# Mutating a nanobody against the ribonuclease P protein

## The starting design

The target is the protein component of ribonuclease P from Ornithobacterium rhinotracheale.

Target sequence: MSSNVENTAKERFLFRKKNKLKRKKWIEFLFSEGASVKNYPLKAIFTPLAQGEMNMIGVSVPKKLFKHATDRNHIKRLMREAYRLNQSKLEMPHAIMFIYISGKKPNFEGIYGAMENLLKKIQDKKS

Starting nanobody: EVQLVESGGGLVQPGGSLRLSCAASGFDLSLYVMGWFRQAPGQEREFVAAIMGKSGKTDYSDSAEGRFTISRDNAKNTVYLQMNSLKPEDTGVYFCARGELRGYGLEYNVWGQGTQVTVSS

Residues are numbered sequentially along each chain, without an antibody scheme. All structures and binding changes here are computed predictions, with no laboratory measurement behind them.

In CDR1, Leu31 and Tyr32 rest against target Pro48. CDR2 gathers around target Glu33, while its Asp59 forms a salt bridge with target Arg16. CDR3 lays Leu101, Tyr104 and Leu106 over a hydrophobic surface that includes target Phe15, Leu21, Trp26 and Phe29. Each step mutates the template, meaning the best design so far.

## Step 1: Asparagine in place of Lys57, tryptophan in place of Asp59

Predicted binding is reduced, so the template stays. Lys57 only grazes target Glu33, but Asp59 touches target Phe13 and pairs with target Arg16. The variant cannot be placed reliably. Losing the salt bridge is a plausible cause, though the two mutations are not separated.

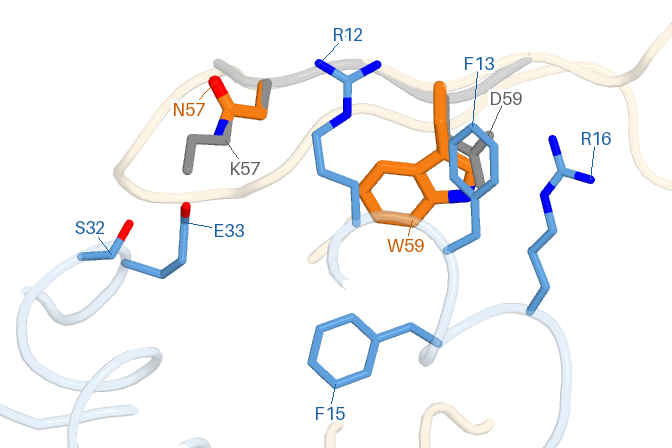
Asn57 and Trp59 laid onto the template's pose near target Phe13, Arg16 and Glu33, with old side chains gray, new ones orange and target residues blue. These views use one predicted model apiece and draw its polar contacts as dashes; the discussion ignores those that don't recur across predictions.

## Step 2: Asparagine in place of Leu106

This mutation is expected to hurt and is dropped. Leu106 lies against target Phe15, and a polar amide probably makes a poorer partner for that ring, although the variant's pose is uncertain.

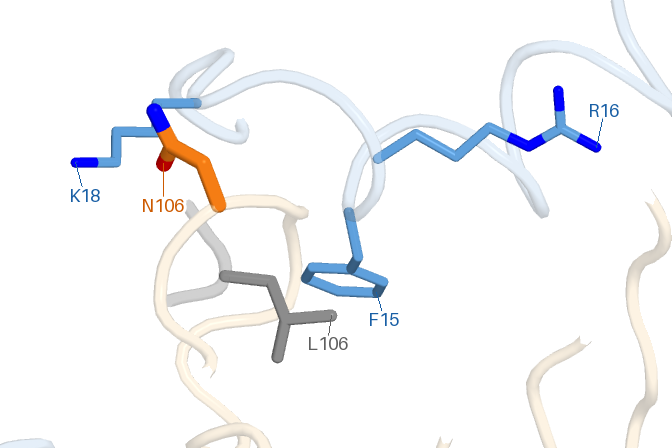
Asn106 laid onto the template's pose, with target Phe15, Arg16 and Lys18.

## Step 3: Isoleucine in place of Leu101, valine in place of Tyr104

Predicted binding is about the same, and the template stands. In a shifted pose, Ile101 keeps the backbone hydrogen bond with target Ala50 and the contact with target Phe29, trading target Phe15 for Trp26 and Leu49. Val104 gives up tyrosine's broad packing and merely brushes target Leu21 and Lys22, while framework contacts with target Arg16 disappear. Gains and losses may cancel.

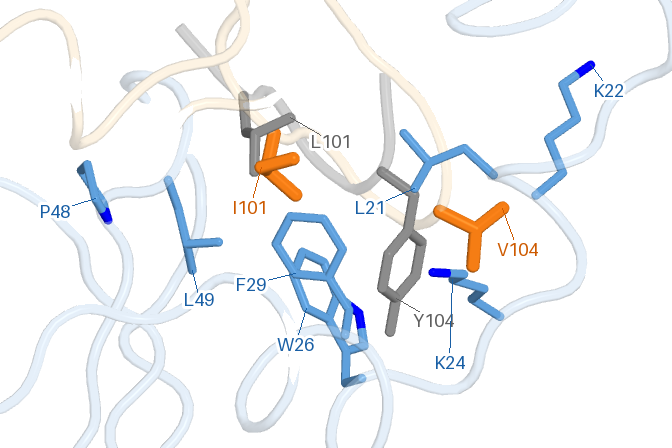
Ile101 and Val104 with target Leu21, Trp26, Phe29 and Leu49.

## Step 4: Leucine in place of Tyr32, tyrosine in place of Ser55

The pair lowers predicted binding and is set aside. Tyr32 leans on target Pro48, and Ser55 hydrogen-bonds to target Glu33 through both backbone and side chain. No dependable pose emerges. Aromatic rings suit proline, and a bulky tyrosine may not fit where serine does, so either mutation could be responsible.

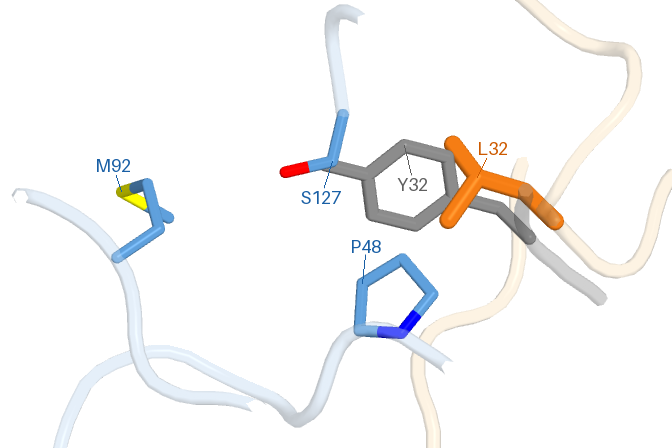
Leucine in place of Tyr32, with target Pro48, Met92 and Ser127.

## Step 5: Isoleucine in place of Glu100, threonine in place of Gly105

Predicted binding is improved, and both mutations enter the template. Where Glu100 contacts only target Ala50, Ile100 spans target Pro48, Leu49 and Ala50, a nonpolar stretch that should suit a hydrocarbon better than a charge. Thr105 meets target Lys20, whereas glycine only skims target Lys18 and Asn19. Either or both may contribute.

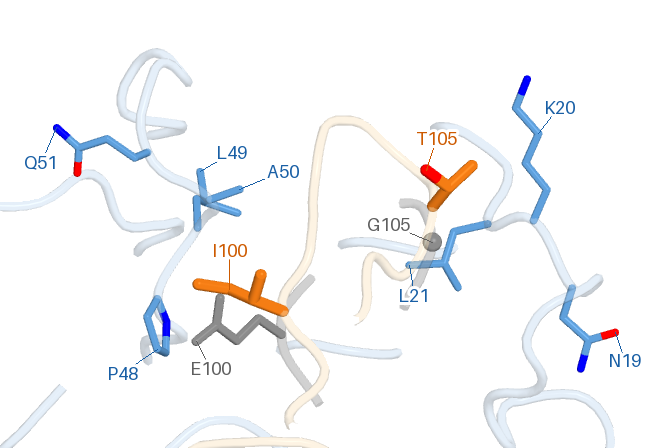
Ile100 and Thr105 with target Lys20, Pro48, Leu49 and Ala50.

## Step 6: Threonine in place of Leu31

This mutation is expected to hurt badly, so leucine stays. Leu31 covers target Pro48, which the shorter, more polar threonine may fail to do. The variant's placement is too uncertain to confirm this.

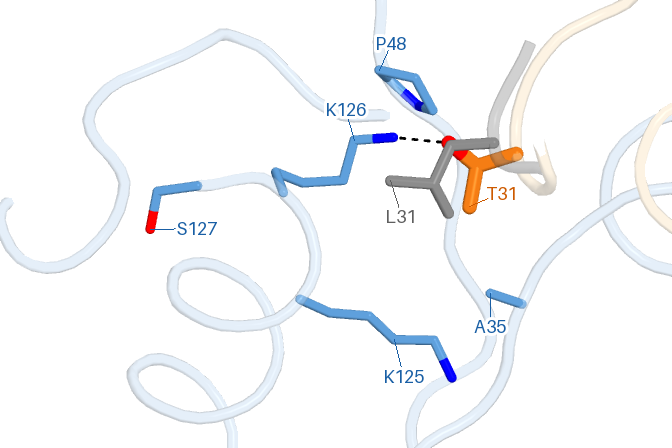
Threonine in place of Leu31, with target Ala35, Pro48 and Lys126.

## Step 7: Alanine in place of Gly53

Alanine is expected to help and is carried forward. Gly53 hardly reaches target Glu33, whereas Ala53 hydrogen-bonds to it through the backbone. The pose moves, and binder Lys54 loses its bond to the backbone of target Gly34. The added methyl group may steady the loop in a shape that fits the glutamate.

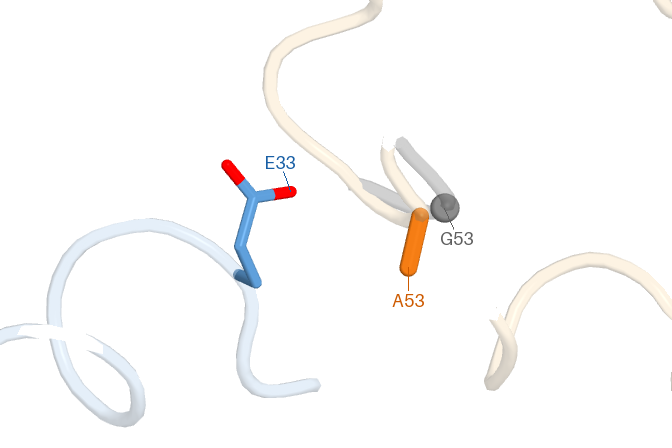
Alanine in place of Gly53 beside target Glu33, with the old binder laid onto the new pose.

## Step 8: Serine in place of Leu101, aspartate in place of Tyr108

Predicted binding falls sharply, and neither mutation is kept. Leu101 sits against target Phe29 and Leu49, while Tyr108 has no consistent contact in this template. The variant gives no trustworthy pose. Lost hydrophobic packing at 101 is a likely cost, but an effect of Asp108 cannot be excluded.

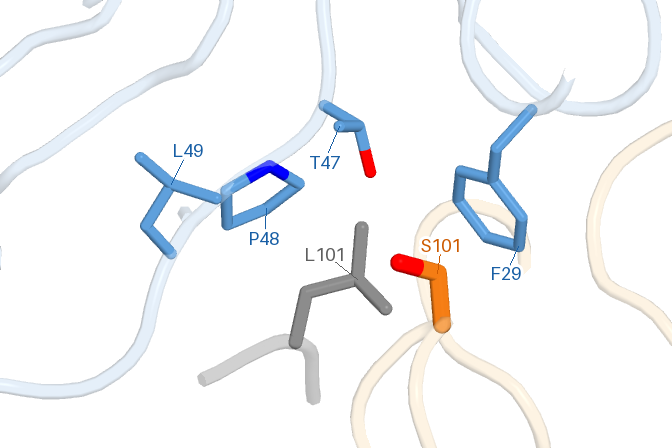
Ser101 laid onto the template's pose, with target Phe29, Pro48 and Leu49.

## Step 9: Serine in place of Leu31, asparagine in place of Thr105

Together these greatly reduce predicted binding, and the template is retained. Ser31 loses leucine's contact with target Pro48. Asn105 meets target Lys20, which Thr105 no longer touches steadily, and the shifted pose adds contacts through binder Lys54 and Tyr104. Read alongside step 6, the result points toward the loss of Leu31.

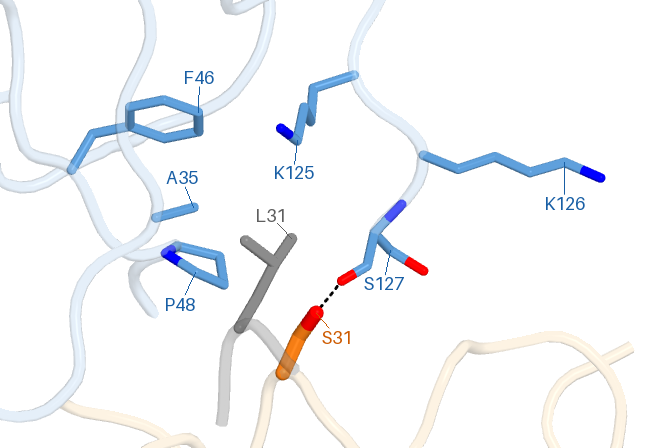
Serine in place of Leu31, with target Ala35, Phe46 and Pro48.

## Step 10: Glutamine in place of Gly103

Predicted binding is essentially unchanged, so glycine remains. Both residues hydrogen-bond to target Glu53 through their backbone, which probably explains why the side chain matters little.

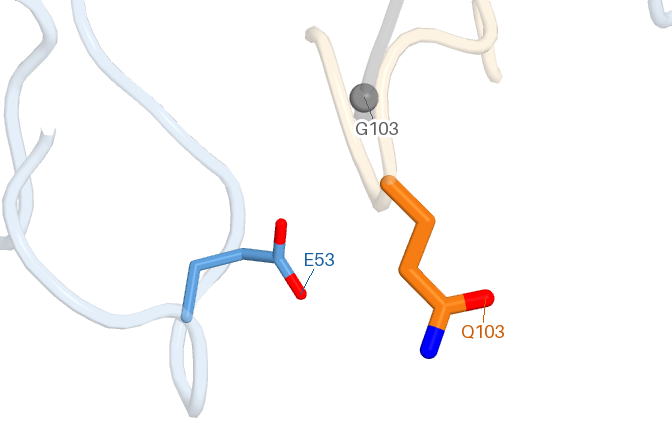
Glutamine in place of Gly103, with target Glu53.

## Step 11: Threonine in place of Asp28

Threonine is expected to hurt and is not adopted. The backbone bond with target Lys126 survives, Thr28 adds a hydrogen bond to the backbone of target Lys125, and further contacts appear elsewhere. The contacts therefore do not explain the result. Aspartate's negative charge may be useful near these lysines.

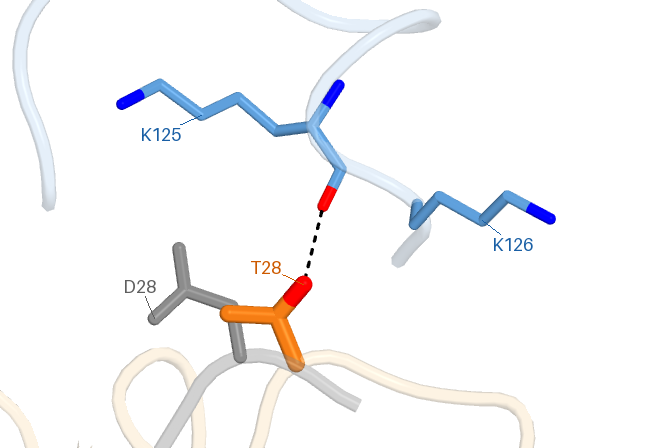
Threonine in place of Asp28, with target Lys125 and Lys126.

## Step 12: Threonine in place of Tyr32, lysine in place of Ala53

Predicted binding is much reduced, and the pair is discarded. Lys53 keeps the backbone bond to target Glu33 and reaches target Thr47, and the altered pose gains other contacts. However, Thr32 only grazes target Ser127, and neither it nor binder Leu31 now covers target Pro48. That loss may outweigh the new hydrogen bonds.

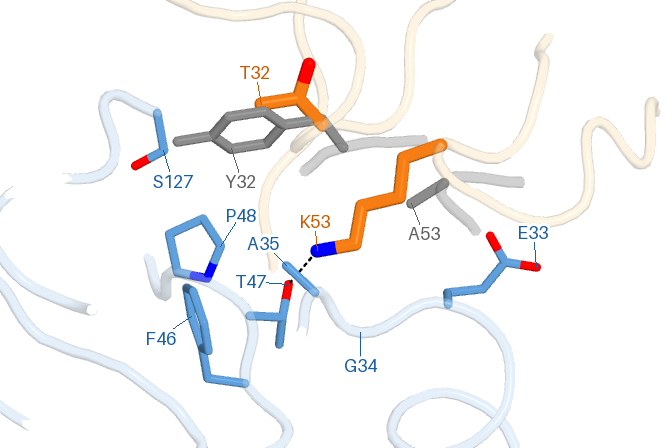
Thr32 and Lys53 with target Glu33, Thr47, Pro48 and Ser127.

## Step 13: Glycine in place of Met52, aspartate in place of Asn109

This pair improves predicted binding and joins the template. Met52 presses against target Phe29 and Glu33, while Gly52 makes only glancing contact. The nanobody resettles, bringing its Asp28 against target Lys126, its Leu31 against target Phe46 and its Ala50 against target Phe15. Removing bulk may permit a better overall fit. Neither residue at 109 touches the target steadily, though the added charge could contribute.

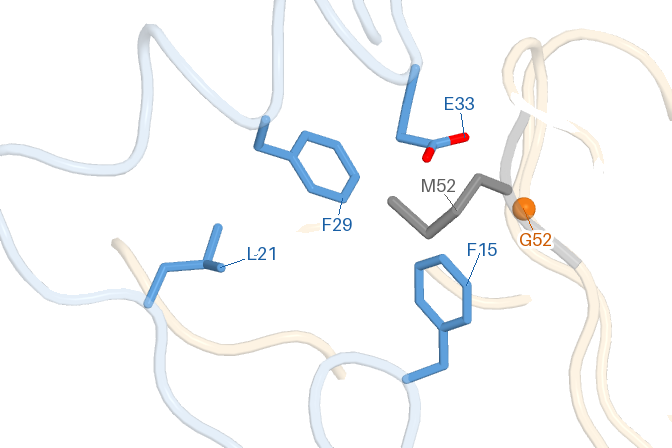
Glycine in place of Met52, with target Phe15, Phe29 and Glu33.

## Step 14: Glutamine in place of Leu31, leucine in place of Ile100

A large drop in predicted binding leaves the template as it is. Gln31 only skims target Phe46 and Pro48, where leucine packs, and Leu100 keeps target Leu49 and Ala50 but loses Pro48. Hydrogen bonds from binder Asp28, Tyr32 and Lys54 also vanish. Both mutations loosen contact with the same proline, so they may share the cost.

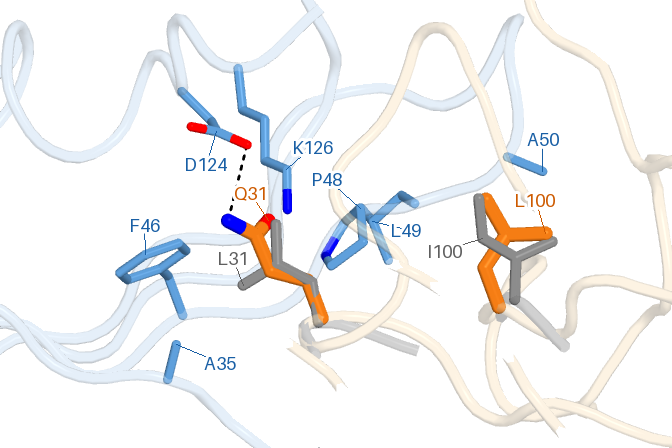
Gln31 and Leu100 with target Phe46, Pro48, Leu49 and Ala50.

## Step 15: Asparagine in place of Gly52, tryptophan in place of Asp59

These mutations are expected to hurt severely and are left out. Asn52 gains a hydrogen bond to target Glu33, but Trp59 exchanges contact with target Arg12 and the salt bridge to target Arg16 for packing against target Phe13. As the pose shifts, binder Val33 leaves target Phe15 and Phe29. The missing charge, renewed bulk at 52, or both could be responsible.

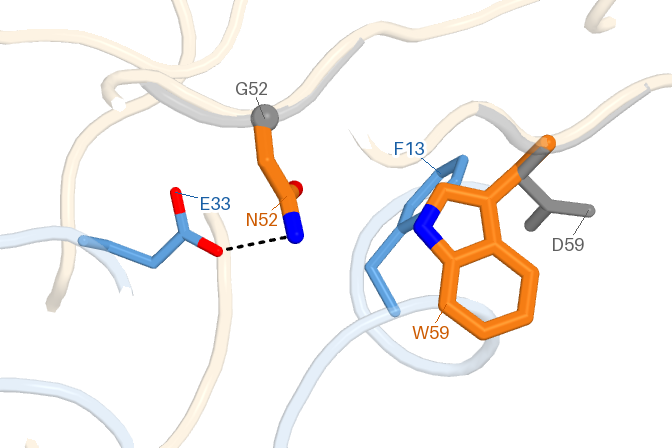
Asn52 and Trp59 near target Phe13 and Glu33, with the old binder laid onto the new pose.

## The resulting design

The best design is the template from step 13, carrying Gly52, Ala53, Ile100, Thr105 and Asp109. Its predicted binding is far better than that of the start, and its interface is modelled with moderate confidence.

Final nanobody: EVQLVESGGGLVQPGGSLRLSCAASGFDLSLYVMGWFRQAPGQEREFVAAIGAKSGKTDYSDSAEGRFTISRDNAKNTVYLQMNSLKPEDTGVYFCARGILRGYTLEYDVWGQGTQVTVSS

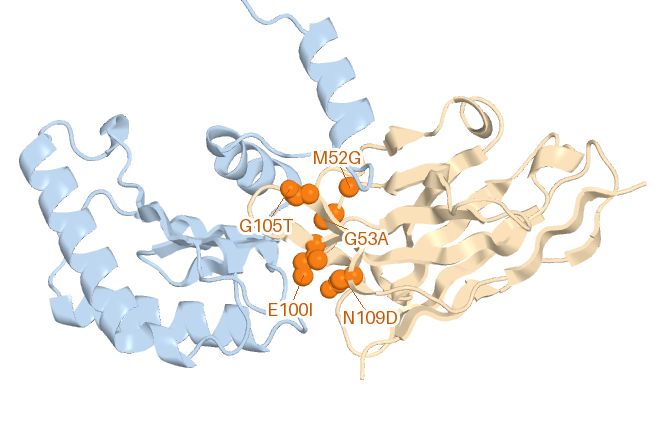
The whole complex, with the target pale blue, the nanobody pale orange and side chains that differ from the start as orange spheres.

## What this target wants from a binder

The predictions favor nonpolar cover over target Pro48 and its neighbors, supplied by binder Leu31, Tyr32 and Ile100. They also favor hydrophobic side chains at binder 101 and 106, facing target Phe29 and Phe15 respectively. Around target Glu33, the preferred CDR2 has small residues, Gly52, Ala53 and Ser55, with the last two offering backbone hydrogen bonds. Aspartates at binder 28 and 59 appear to suit target Lys126 and Arg16, while binder 103 accepts glycine or glutamine.

Above all, the predictions argue against a polar residue at binder 31. They also disfavor asparagine at 106 and, on evidence from paired mutations only, serine at 101, tryptophan at 59 and loss of the ring at 32. Extra hydrogen bonds do not rescue predicted binding in the variants that uncover target Pro48.